The target is a DUF4387 domain-containing protein from Actinomycetota; the sequence shown may be one domain of it. DUF marks a domain of unknown function. The binder is a 75-residue minibinder with three helices joined by loops.

Target sequence: METLRDLAKTLRSKNCDPFNTTFDVFFDDPHTYRRVKESGAINAADIAAMYGIQPDQVLGIYFLDGAMAFKVTIVKDIPSSDPDCKDVFGAHQHLQLSNVPIPERSCQ

Starting binder sequence: SNYDFNDPADIERLAVIFNGWVKSFKELPHIMMKGYPGPPTYEDLIDLFGEVFSKNGQPISPELRRRMEEVIARN

Predicted complex (target, then binder):
Amino acid sequence: METLRDLAKTLRSKNCDPFNTTFDVFFDDPHTYRRVKESGAINAADIAAMYGIQPDQVLGIYFLDGAMAFKVTIVKDIPSSDPDCKDVFGAHQHLQLSNVPIPERSCQ
Amino acid sequence: SNYDFNDPADIERLAVIFNGWVKSFKELPHIMMKGYPGPPTYEDLIDLFGEVFSKNGQPISPELRRRMEEVIARN
């Protein structure tokens, strides 16, 4: 199954503050961009599972049709005494997003 | 990408695509302020566009750059 790394032209990450990380994903082909956008593979639940965070820690997923690009912003876990607190992920978190599988359409 | 930054026909197509980028990124600061350190500069946008659309790391040509600057000025 093709992954986001296989389909996207450029993947970038940037720390926005101590607790937020933003990912920018660019395509150079409108059909590939539309495939990824319309696949449903880029969603808060799946991204949260990959990063060991809750879905409400995915602050936004923004598709920019005019640029054939999308942006994801997540909040990193904050240490606490609460046993439900999730792990804080390290500086290589854009690699996890790049591995998101993009389902192929079944053709019978 | 199969664009050649020195081919006039590809430069014309790239200028159209870049216009879409500039318009989209003008809207981006309003949406992105919640989790982004600030909007990209036009120089950052040009550099990123070159990275995305280059064939084998080809640099932005002087003619393509002039066309991109015309796009920026019109928006």

The target site is mostly strand. Greasy side chains (F26, F27, Y62, L64, M68) lie among basic ones (K9, R12, K14, K71), with D28 and the stretch D65, G66, A67 in loops beside them. Against this surface the starting binder sets W21, S24 and F25 from helix 1, I31 and M32 from helix 2, and L48, V52 and F53 from helix 3, with S1, L28 and Y36 contributing from loops.

Every verdict on binding here rests on a computed interface score, and the structures are predicted too; nothing is measured. The reference is the running best design, at first the starting binder.

## Trial 1: W21F, S24D, Y36M, E43D

I would like to ask, if you don't mind, whether W21F, S24D, Y36M and E43D together are bad news for the binding of the binder.

Yes, the prediction is very bad news, and the reference stays. On helix 1, W21 rests against the target's F26 and A67, and its side chain hydrogen-bonds to the backbone of A67. F21 keeps only A67. Nearby, D24 gains side-chain bonds to the backbone of G66 and A67. Loop residue Y36 loses C16, while E43, on helix 3, has no steady contact before or after. Phenylalanine cannot make tryptophan's hydrogen bond, a possible reason, though four swaps share the result.

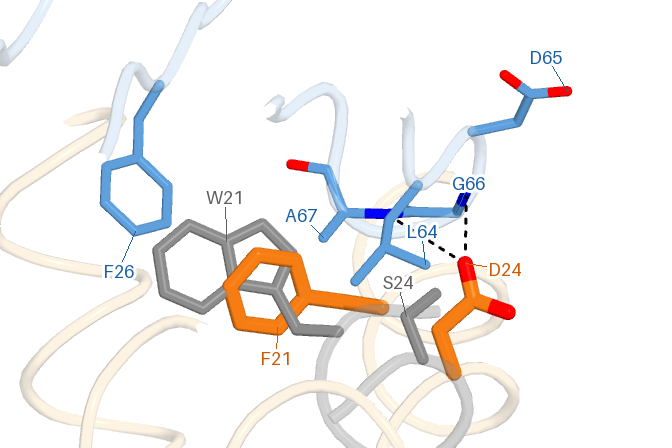
Gray shows the old side chains, orange the new ones and blue the target's residues: S24D and W21F near F26, L64, D65, G66 and A67. Only one of the repeated predictions is pictured each time, with dashes for its possible hydrogen bonds; the description keeps to bonds found in a majority of the models.

## Trial 2: F53Q

Evaluate the effect of F53Q on the affinity of the binder for the target.

Predicted affinity decreases, by a large margin, so the reference is unchanged. F53 sits on helix 3, where its ring lies against the target's D28 and M68. With Q53 the model finds no dependable placement for the binder, so there are no new contacts to compare. The likely reason is polarity: glutamine gives up an aromatic, water-avoiding surface for a polar one. Only one residue changes, so the loss belongs to this swap.

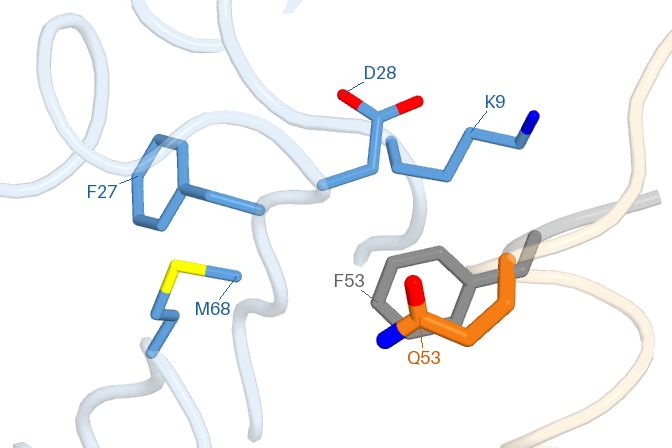
Close-up of F53Q with the target's K9, F27, D28 and M68.

## Trial 3: G20A, W21Y, F25W, V52K

Should I prioritize the set G20A, W21Y, F25W and V52K when choosing which binders to make?

No, deprioritize it; predicted binding falls, and the reference holds. Three swaps are on helix 1. A20 now sits against the target's G66 and A67, which G20 only grazes. Y21 keeps F26 and bonds to R12, but gives up A67. W25 loses F26. On helix 3, K52 keeps its backbone bond to K9 but no longer rests against K9, F26 or D28. One plausible cost is placing a charged lysine where valine offers a greasy surface, but the set does not isolate it.

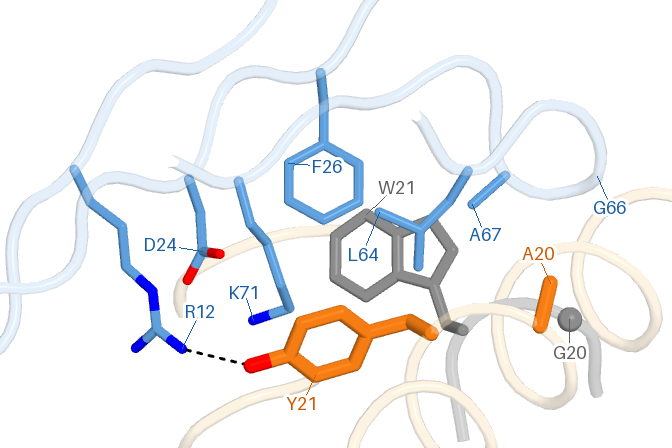
Close-up of W21Y and G20A, with the old binder laid onto the new pose, near the target's R12, D24, F26, L64, G66, A67 and K71.

## Trial 4: I17K, L28V, K34G, L48V

Report the expected binding outcome of I17K, L28V, K34G and L48V relative to the reference.

Likely comparable to the reference, which therefore stays. On helix 1, position 17 touches the target only lightly with either residue. In the loop after it, V28 keeps L64 and adds K71. Loop position 34 makes only slight contact before and after. On helix 3, V48 still lies against R12 and F26. Leucine and valine are both greasy, which may be why those two swaps cost little, although a gain and a loss within the set could also cancel.

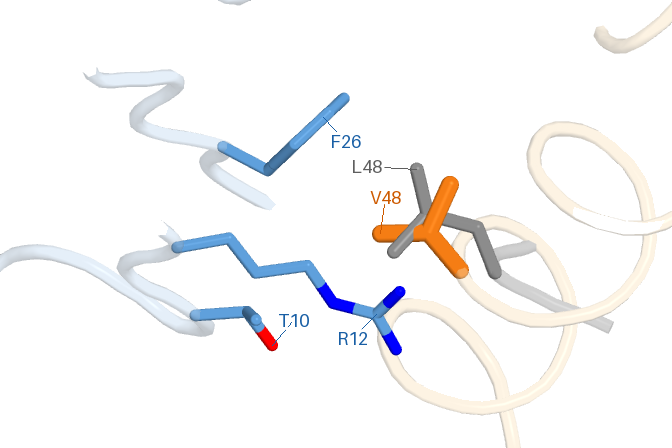
Close-up of L48V with the target's T10, R12 and F26.

## Trial 5: F25N

Is F25N a neutral change as far as binding goes?

No, it's predicted to be beneficial, and the F25N design becomes the reference. The gain is not explained at position 25 itself: on helix 1, F25 lies against the target's F26, while N25 has no steady contact. The whole pose shifts, however. Loop residue Y3 now rests against K9 and D28 and hydrogen-bonds to D28, while S1 loses D28 and M32 loses K71. The new Y3 contacts may outweigh those losses, since tyrosine offers both a ring and a polar group.

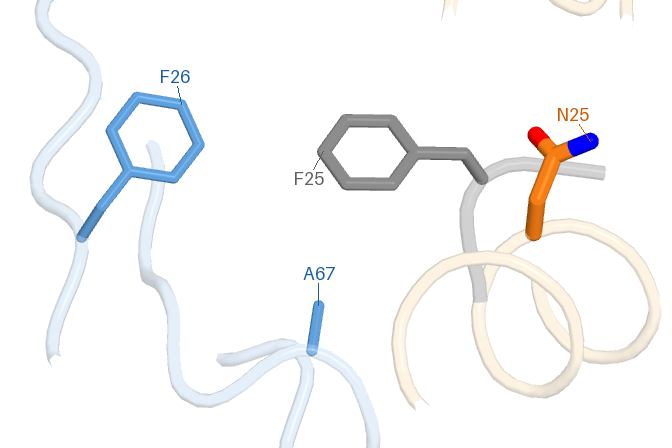
Close-up of F25N with the target's F26 and A67.

## Trial 6: Y3E, S24T, G35S, F53Y

In terms of binding, is the Y3E, S24T, G35S, F53Y variant an improvement or a regression over the reference?

A regression, and a large one by prediction; the F25N design remains the reference. Before the swaps, Y3 in the first loop and F53 on helix 3 both meet the target's K9 and D28, S24 on helix 1 sits against G66 and A67, and G35 in a loop grazes C16. Afterwards the model gives no trustworthy pose. Y3E does put a negative charge beside D28, where repulsion is a reasonable suspicion, but nothing here separates it from the other three swaps.

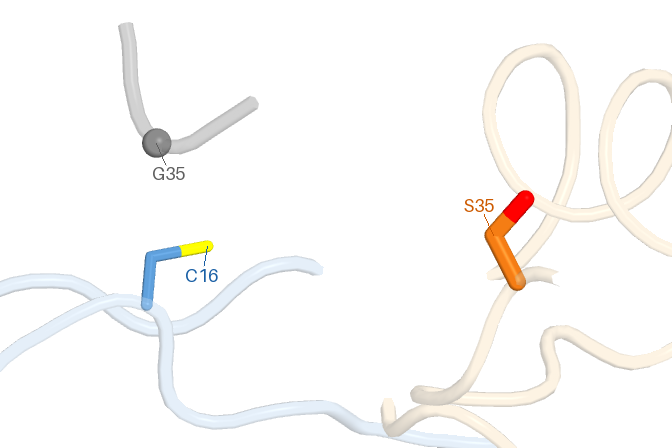
Close-up of G35S near the target's C16, with the variant laid onto the earlier design's pose.

## Trial 7: F53W

I would like to ask, if you don't mind, whether F53W is bad news for the binding of the binder.

Yes, it's predicted to be very bad news, and the reference does not move. On helix 3, W53 still lies against the target's K9 and D28 and even adds F27. The losses come from its neighbors: L48 leaves F26, and V52 drops its backbone hydrogen bond to K9. Tryptophan is bulkier than phenylalanine, so crowding may disturb the rest of the helix. More contact at one position evidently need not mean a better predicted interface.

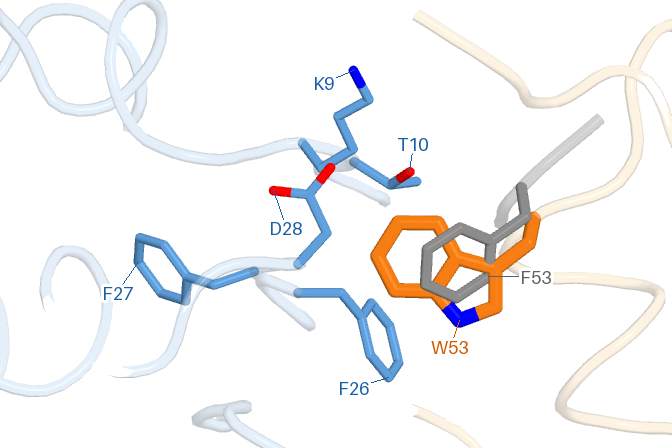
Close-up of F53W with the target's K9, T10, F26, F27 and D28.

## Trial 8: S24D

Evaluate the effect of S24D on the affinity of the binder for the target.

No discernible effect on predicted affinity, so the reference keeps S24. This helix 1 residue sits against the target's G66 and A67. D24 stays against G66, and its side chain hydrogen-bonds to that residue's backbone, but it no longer rests on A67. Serine and aspartate are both small and polar, which may be why the exchange comes out even.

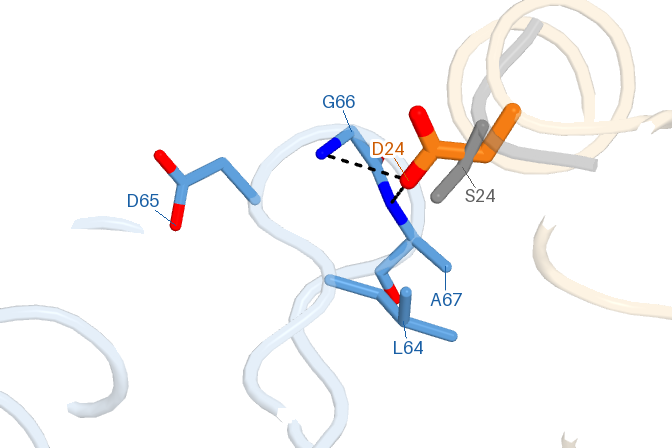
Close-up of S24D with the target's L64, D65, G66 and A67.

## Trial 9: S24D, N25F, K34E, D44S

Should I prioritize the set S24D, N25F, K34E and D44S when choosing which binders to make?

Yes, prioritize it; predicted binding rises, and all four swaps carry forward into a new reference. N25F restores the starting residue. On helix 1, binder D24 meets L64 and G66 and bonds to the backbone of G66 and A67, while F25 has no steady contact. In the loop, E34's backbone bonds to K71. S44, on helix 3, touches nothing steadily. Replacing a positive charge with a negative one near K71 may help, but K34E is not tested alone. S24D alone is neutral in trial 8, so the gain probably needs something more.

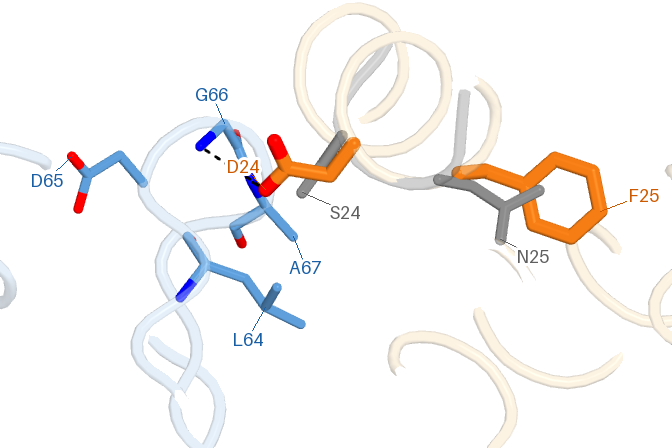
Close-up of S24D and N25F with the target's L64, D65, G66 and A67.

## Trial 10: W21I

Report the expected binding outcome of W21I relative to the reference.

Likely impaired, and severely, relative to the reference, which stays. On helix 1, W21 rests against the target's F26 and A67 and hydrogen-bonds through its side chain to the backbone of A67. I21 keeps only the contact with A67, and M32 on helix 2 loses its own contact there. Isoleucine is greasy but smaller, with no ring and no side-chain hydrogen bond to offer, which fits the loss. This time position 21 changes alone.

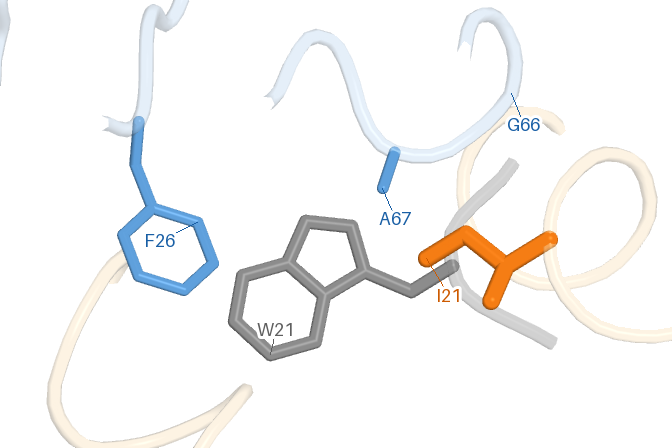
Close-up of W21I with the target's F26, G66 and A67.

## Trial 11: I17K

Is I17K a neutral change as far as binding goes?

Yes, neutral by prediction, and the reference keeps I17. On helix 1, the isoleucine lies against the target's D28 and M68. K17 leaves M68 but forms a salt bridge with D28 and hydrogen-bonds to its backbone, while Y3 loses K9. Opposite charges attract, so the lysine probably pays back what the greasy contact gave.

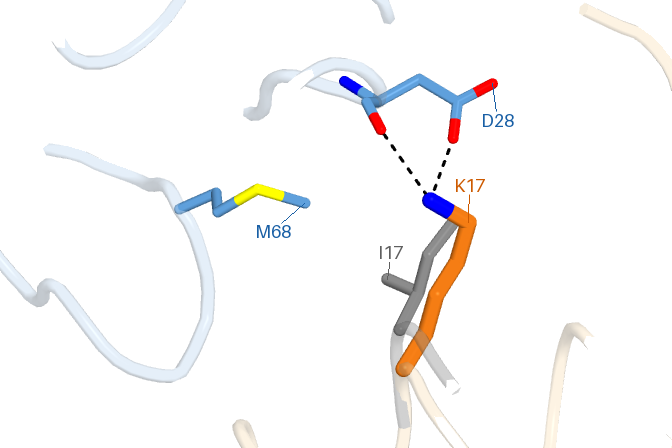
Close-up of I17K with the target's D28 and M68.

## Trial 12: D24N

In terms of binding, is the D24N variant an improvement or a regression over the reference?

Neither; it is predicted to perform on par, and the reference keeps D24. On helix 1, binder D24 meets the target's L64 and G66 and bonds to the backbone of G66 and A67. N24 loses those bonds and L64, but rests against G66 and A67. The two side chains are close in size, so the fit may survive even without the negative charge.

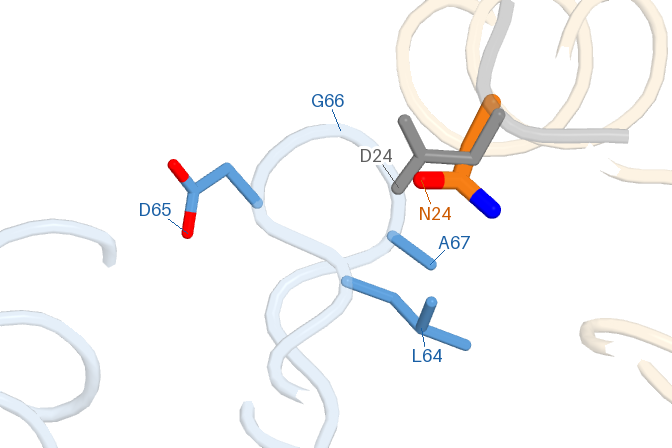
Close-up of D24N with the target's L64, D65, G66 and A67.

## Trial 13: I31K

I would like to ask, if you don't mind, whether I31K is bad news for the binding of the binder.

Yes, it's predicted to be very bad news; the reference stands. On helix 2, I31 nestles against the target's Y62 and L64, and K31 only brushes Y62. Y3 also loses its contacts with K9 and D28. L28 and M32 pick up L64 and Y62, without rescuing the prediction. A charged lysine is a poor replacement for isoleucine beside greasy residues, the likely reason here.

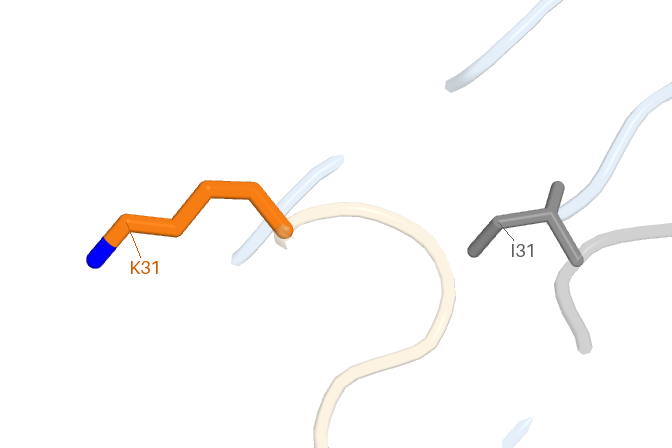
Close-up of I31K, with the old binder laid onto the new pose and no target residue close enough to be drawn.

## Trial 14: D24N, E34R, Y36P, V52E

Evaluate the effect of D24N, E34R, Y36P and V52E together on the affinity of the binder for the target.

Predicted affinity decreases sharply, and the reference is kept. Beforehand, D24 on helix 1 holds the G66 and A67 loop, the backbone of loop residue E34 bonds to K71, loop residue Y36 grazes R12, and V52 on helix 3 rests against F26 with a backbone bond to T10. Afterwards no reliable pose emerges. D24N alone is neutral in trial 12, so suspicion falls on the others; V52E, for one, sets a charge where a greasy side chain meets F26.

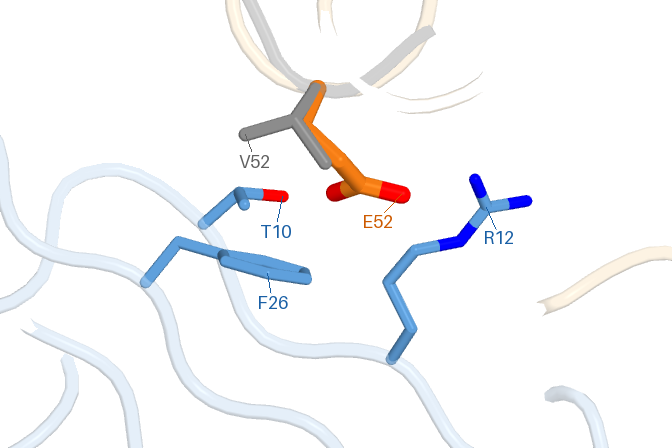
Close-up of V52E with the target's T10, R12 and F26.

## Trial 15: Y3F, D24N, L28W, E51K

Should I prioritize the set Y3F, D24N, L28W and E51K when choosing which binders to make?

No, deprioritize it; predicted binding falls, and the reference remains. In the first loop, F3 keeps K9 and D28 but loses the hydrogen bond to D28. On helix 1, N24 keeps L64 and G66 without its backbone partners. Loop residue W28 spreads over the target's D24, L64, A69, F70 and K71, where L28 only grazes L64. On helix 3, E51 gives up a salt bridge with R12. Lysine there has the same charge as R12, a plausible cost, though the pose also shifts and the swaps are not separated.

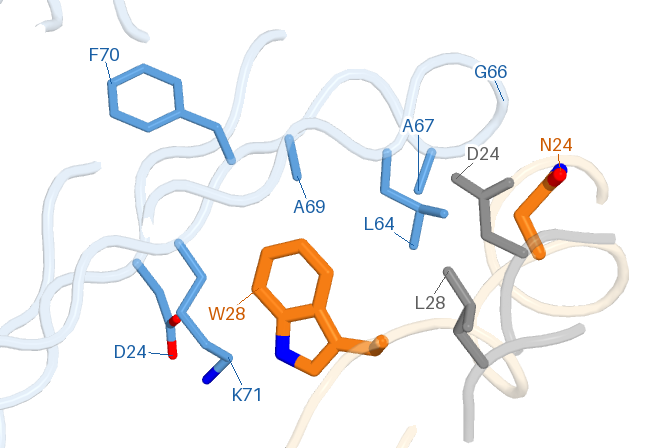
Close-up of D24N and L28W with the target's D24, L64, G66, A67, A69, F70 and K71.

## Trial 16: Y3K, G35M, Y36I, L48M

Report the expected binding outcome of Y3K, G35M, Y36I and L48M relative to the reference.

Likely impaired relative to the reference, which stays. Loop residue M35 gains a lot: the target's D24, F26, L64 and K71, plus a backbone bond to R12. E34 exchanges its backbone bond to K71 for a salt bridge. But K3, in the first loop, merely grazes D28, having lost K9 and the hydrogen bond. I36, in a loop, and M48, on helix 3, touch the target as lightly as before. Lysine beside K9 invites repulsion, one possible cost within a mixed set.

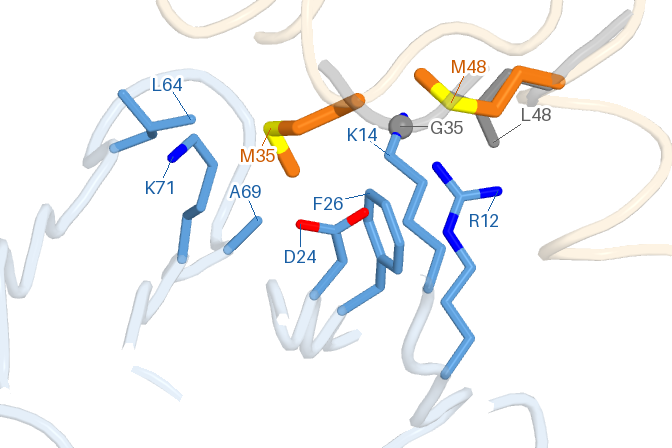
Close-up of G35M and L48M, with the old binder laid onto the new pose, near the target's R12, K14, D24, F26, L64, A69 and K71.

## Trial 17: G20A

Is G20A a neutral change as far as binding goes?

No, it's predicted to be strongly detrimental, so the reference keeps G20. This helix 1 glycine just skims the target's G66 and A67; A20 presses against G66. V52 gains a backbone bond to K9 and F53 gains M68, yet Y3 loses everything it holds at K9 and D28. Alanine is only slightly larger than glycine, but where the helix runs close to the loop even that may be too much.

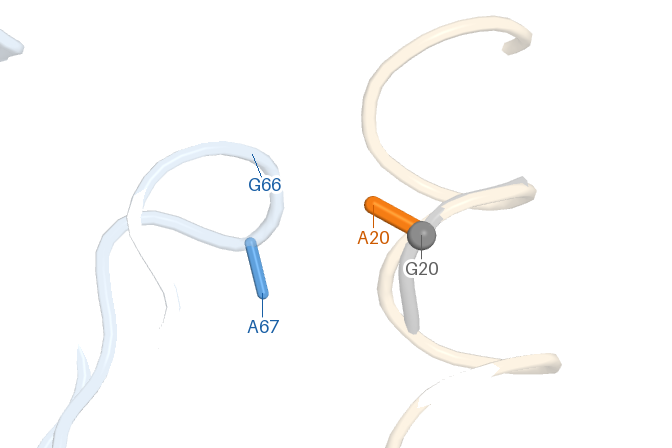
Close-up of G20A, with the old binder laid onto the new pose, near the target's G66 and A67.

## Trial 18: A15L, N19D, L28Y, P39E

In terms of binding, is the A15L, N19D, L28Y, P39E variant an improvement or a regression over the reference?

Neither; it is predicted to perform on par, and the reference is unchanged. Positions 15 and 19 on helix 1, and 39 in a loop, have no steady contact with the target before or after. Y28, also in a loop, skims L64 just as L28 does. F53 loses D28, with no visible penalty. Swaps that mostly sit away from the target plausibly have little effect.

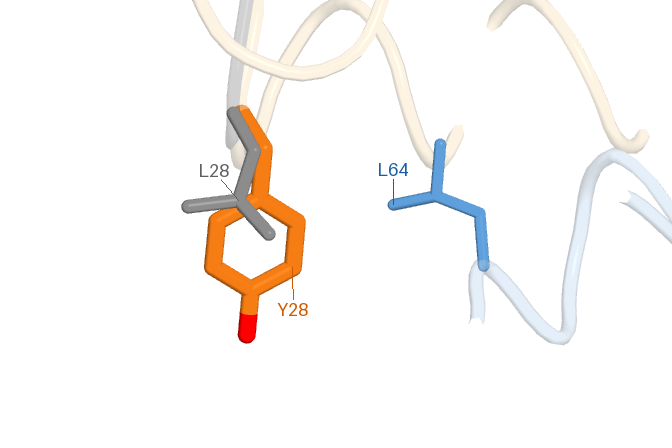
Close-up of L28Y with the target's L64.

## What this target wants from a binder

The overall best is the design adopted in trial 9. It differs from the starting binder by S24D, K34E and D44S, and is predicted to bind far better.

Final binder sequence: SNYDFNDPADIERLAVIFNGWVKDFKELPHIMMEGYPGPPTYESLIDLFGEVFSKNGQPISPELRRRMEEVIARN

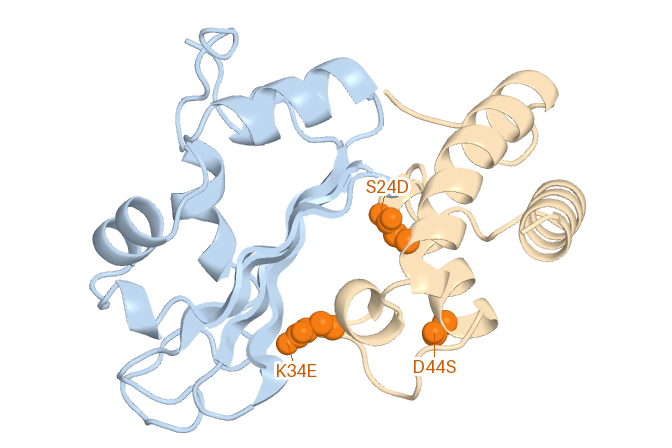
The whole final complex, with the target pale blue, the binder pale orange, and the side chains that differ from the start as orange spheres.

The predictions favor an aromatic anchor at each end of the site. At position 21, keep tryptophan against F26 and A67: isoleucine alone is very costly, and phenylalanine and tyrosine appear only in losing sets. At 53, keep phenylalanine: glutamine and tryptophan each fail alone.

They also favor a greasy residue at 31, beside Y62 and L64, and glycine at 20, where even alanine costs a great deal. Tyrosine at 3 looks useful against K9 and D28, and valine at 52 against F26, but their replacements are tested only in groups. The same doubt covers glutamate at 51, facing R12, and at 34, near K71.

Other positions are forgiving. Serine, aspartate and asparagine come out level at 24 when swapped singly, and lysine can stand in for isoleucine at 17, where D28 can pair with it. Position 25 shows no fixed preference: asparagine helps alone, yet phenylalanine returns within a better set.

What to avoid is charge in the greasy contacts, extra bulk where the helix skims the G66 and A67 loop, and counting contacts as if more were always better.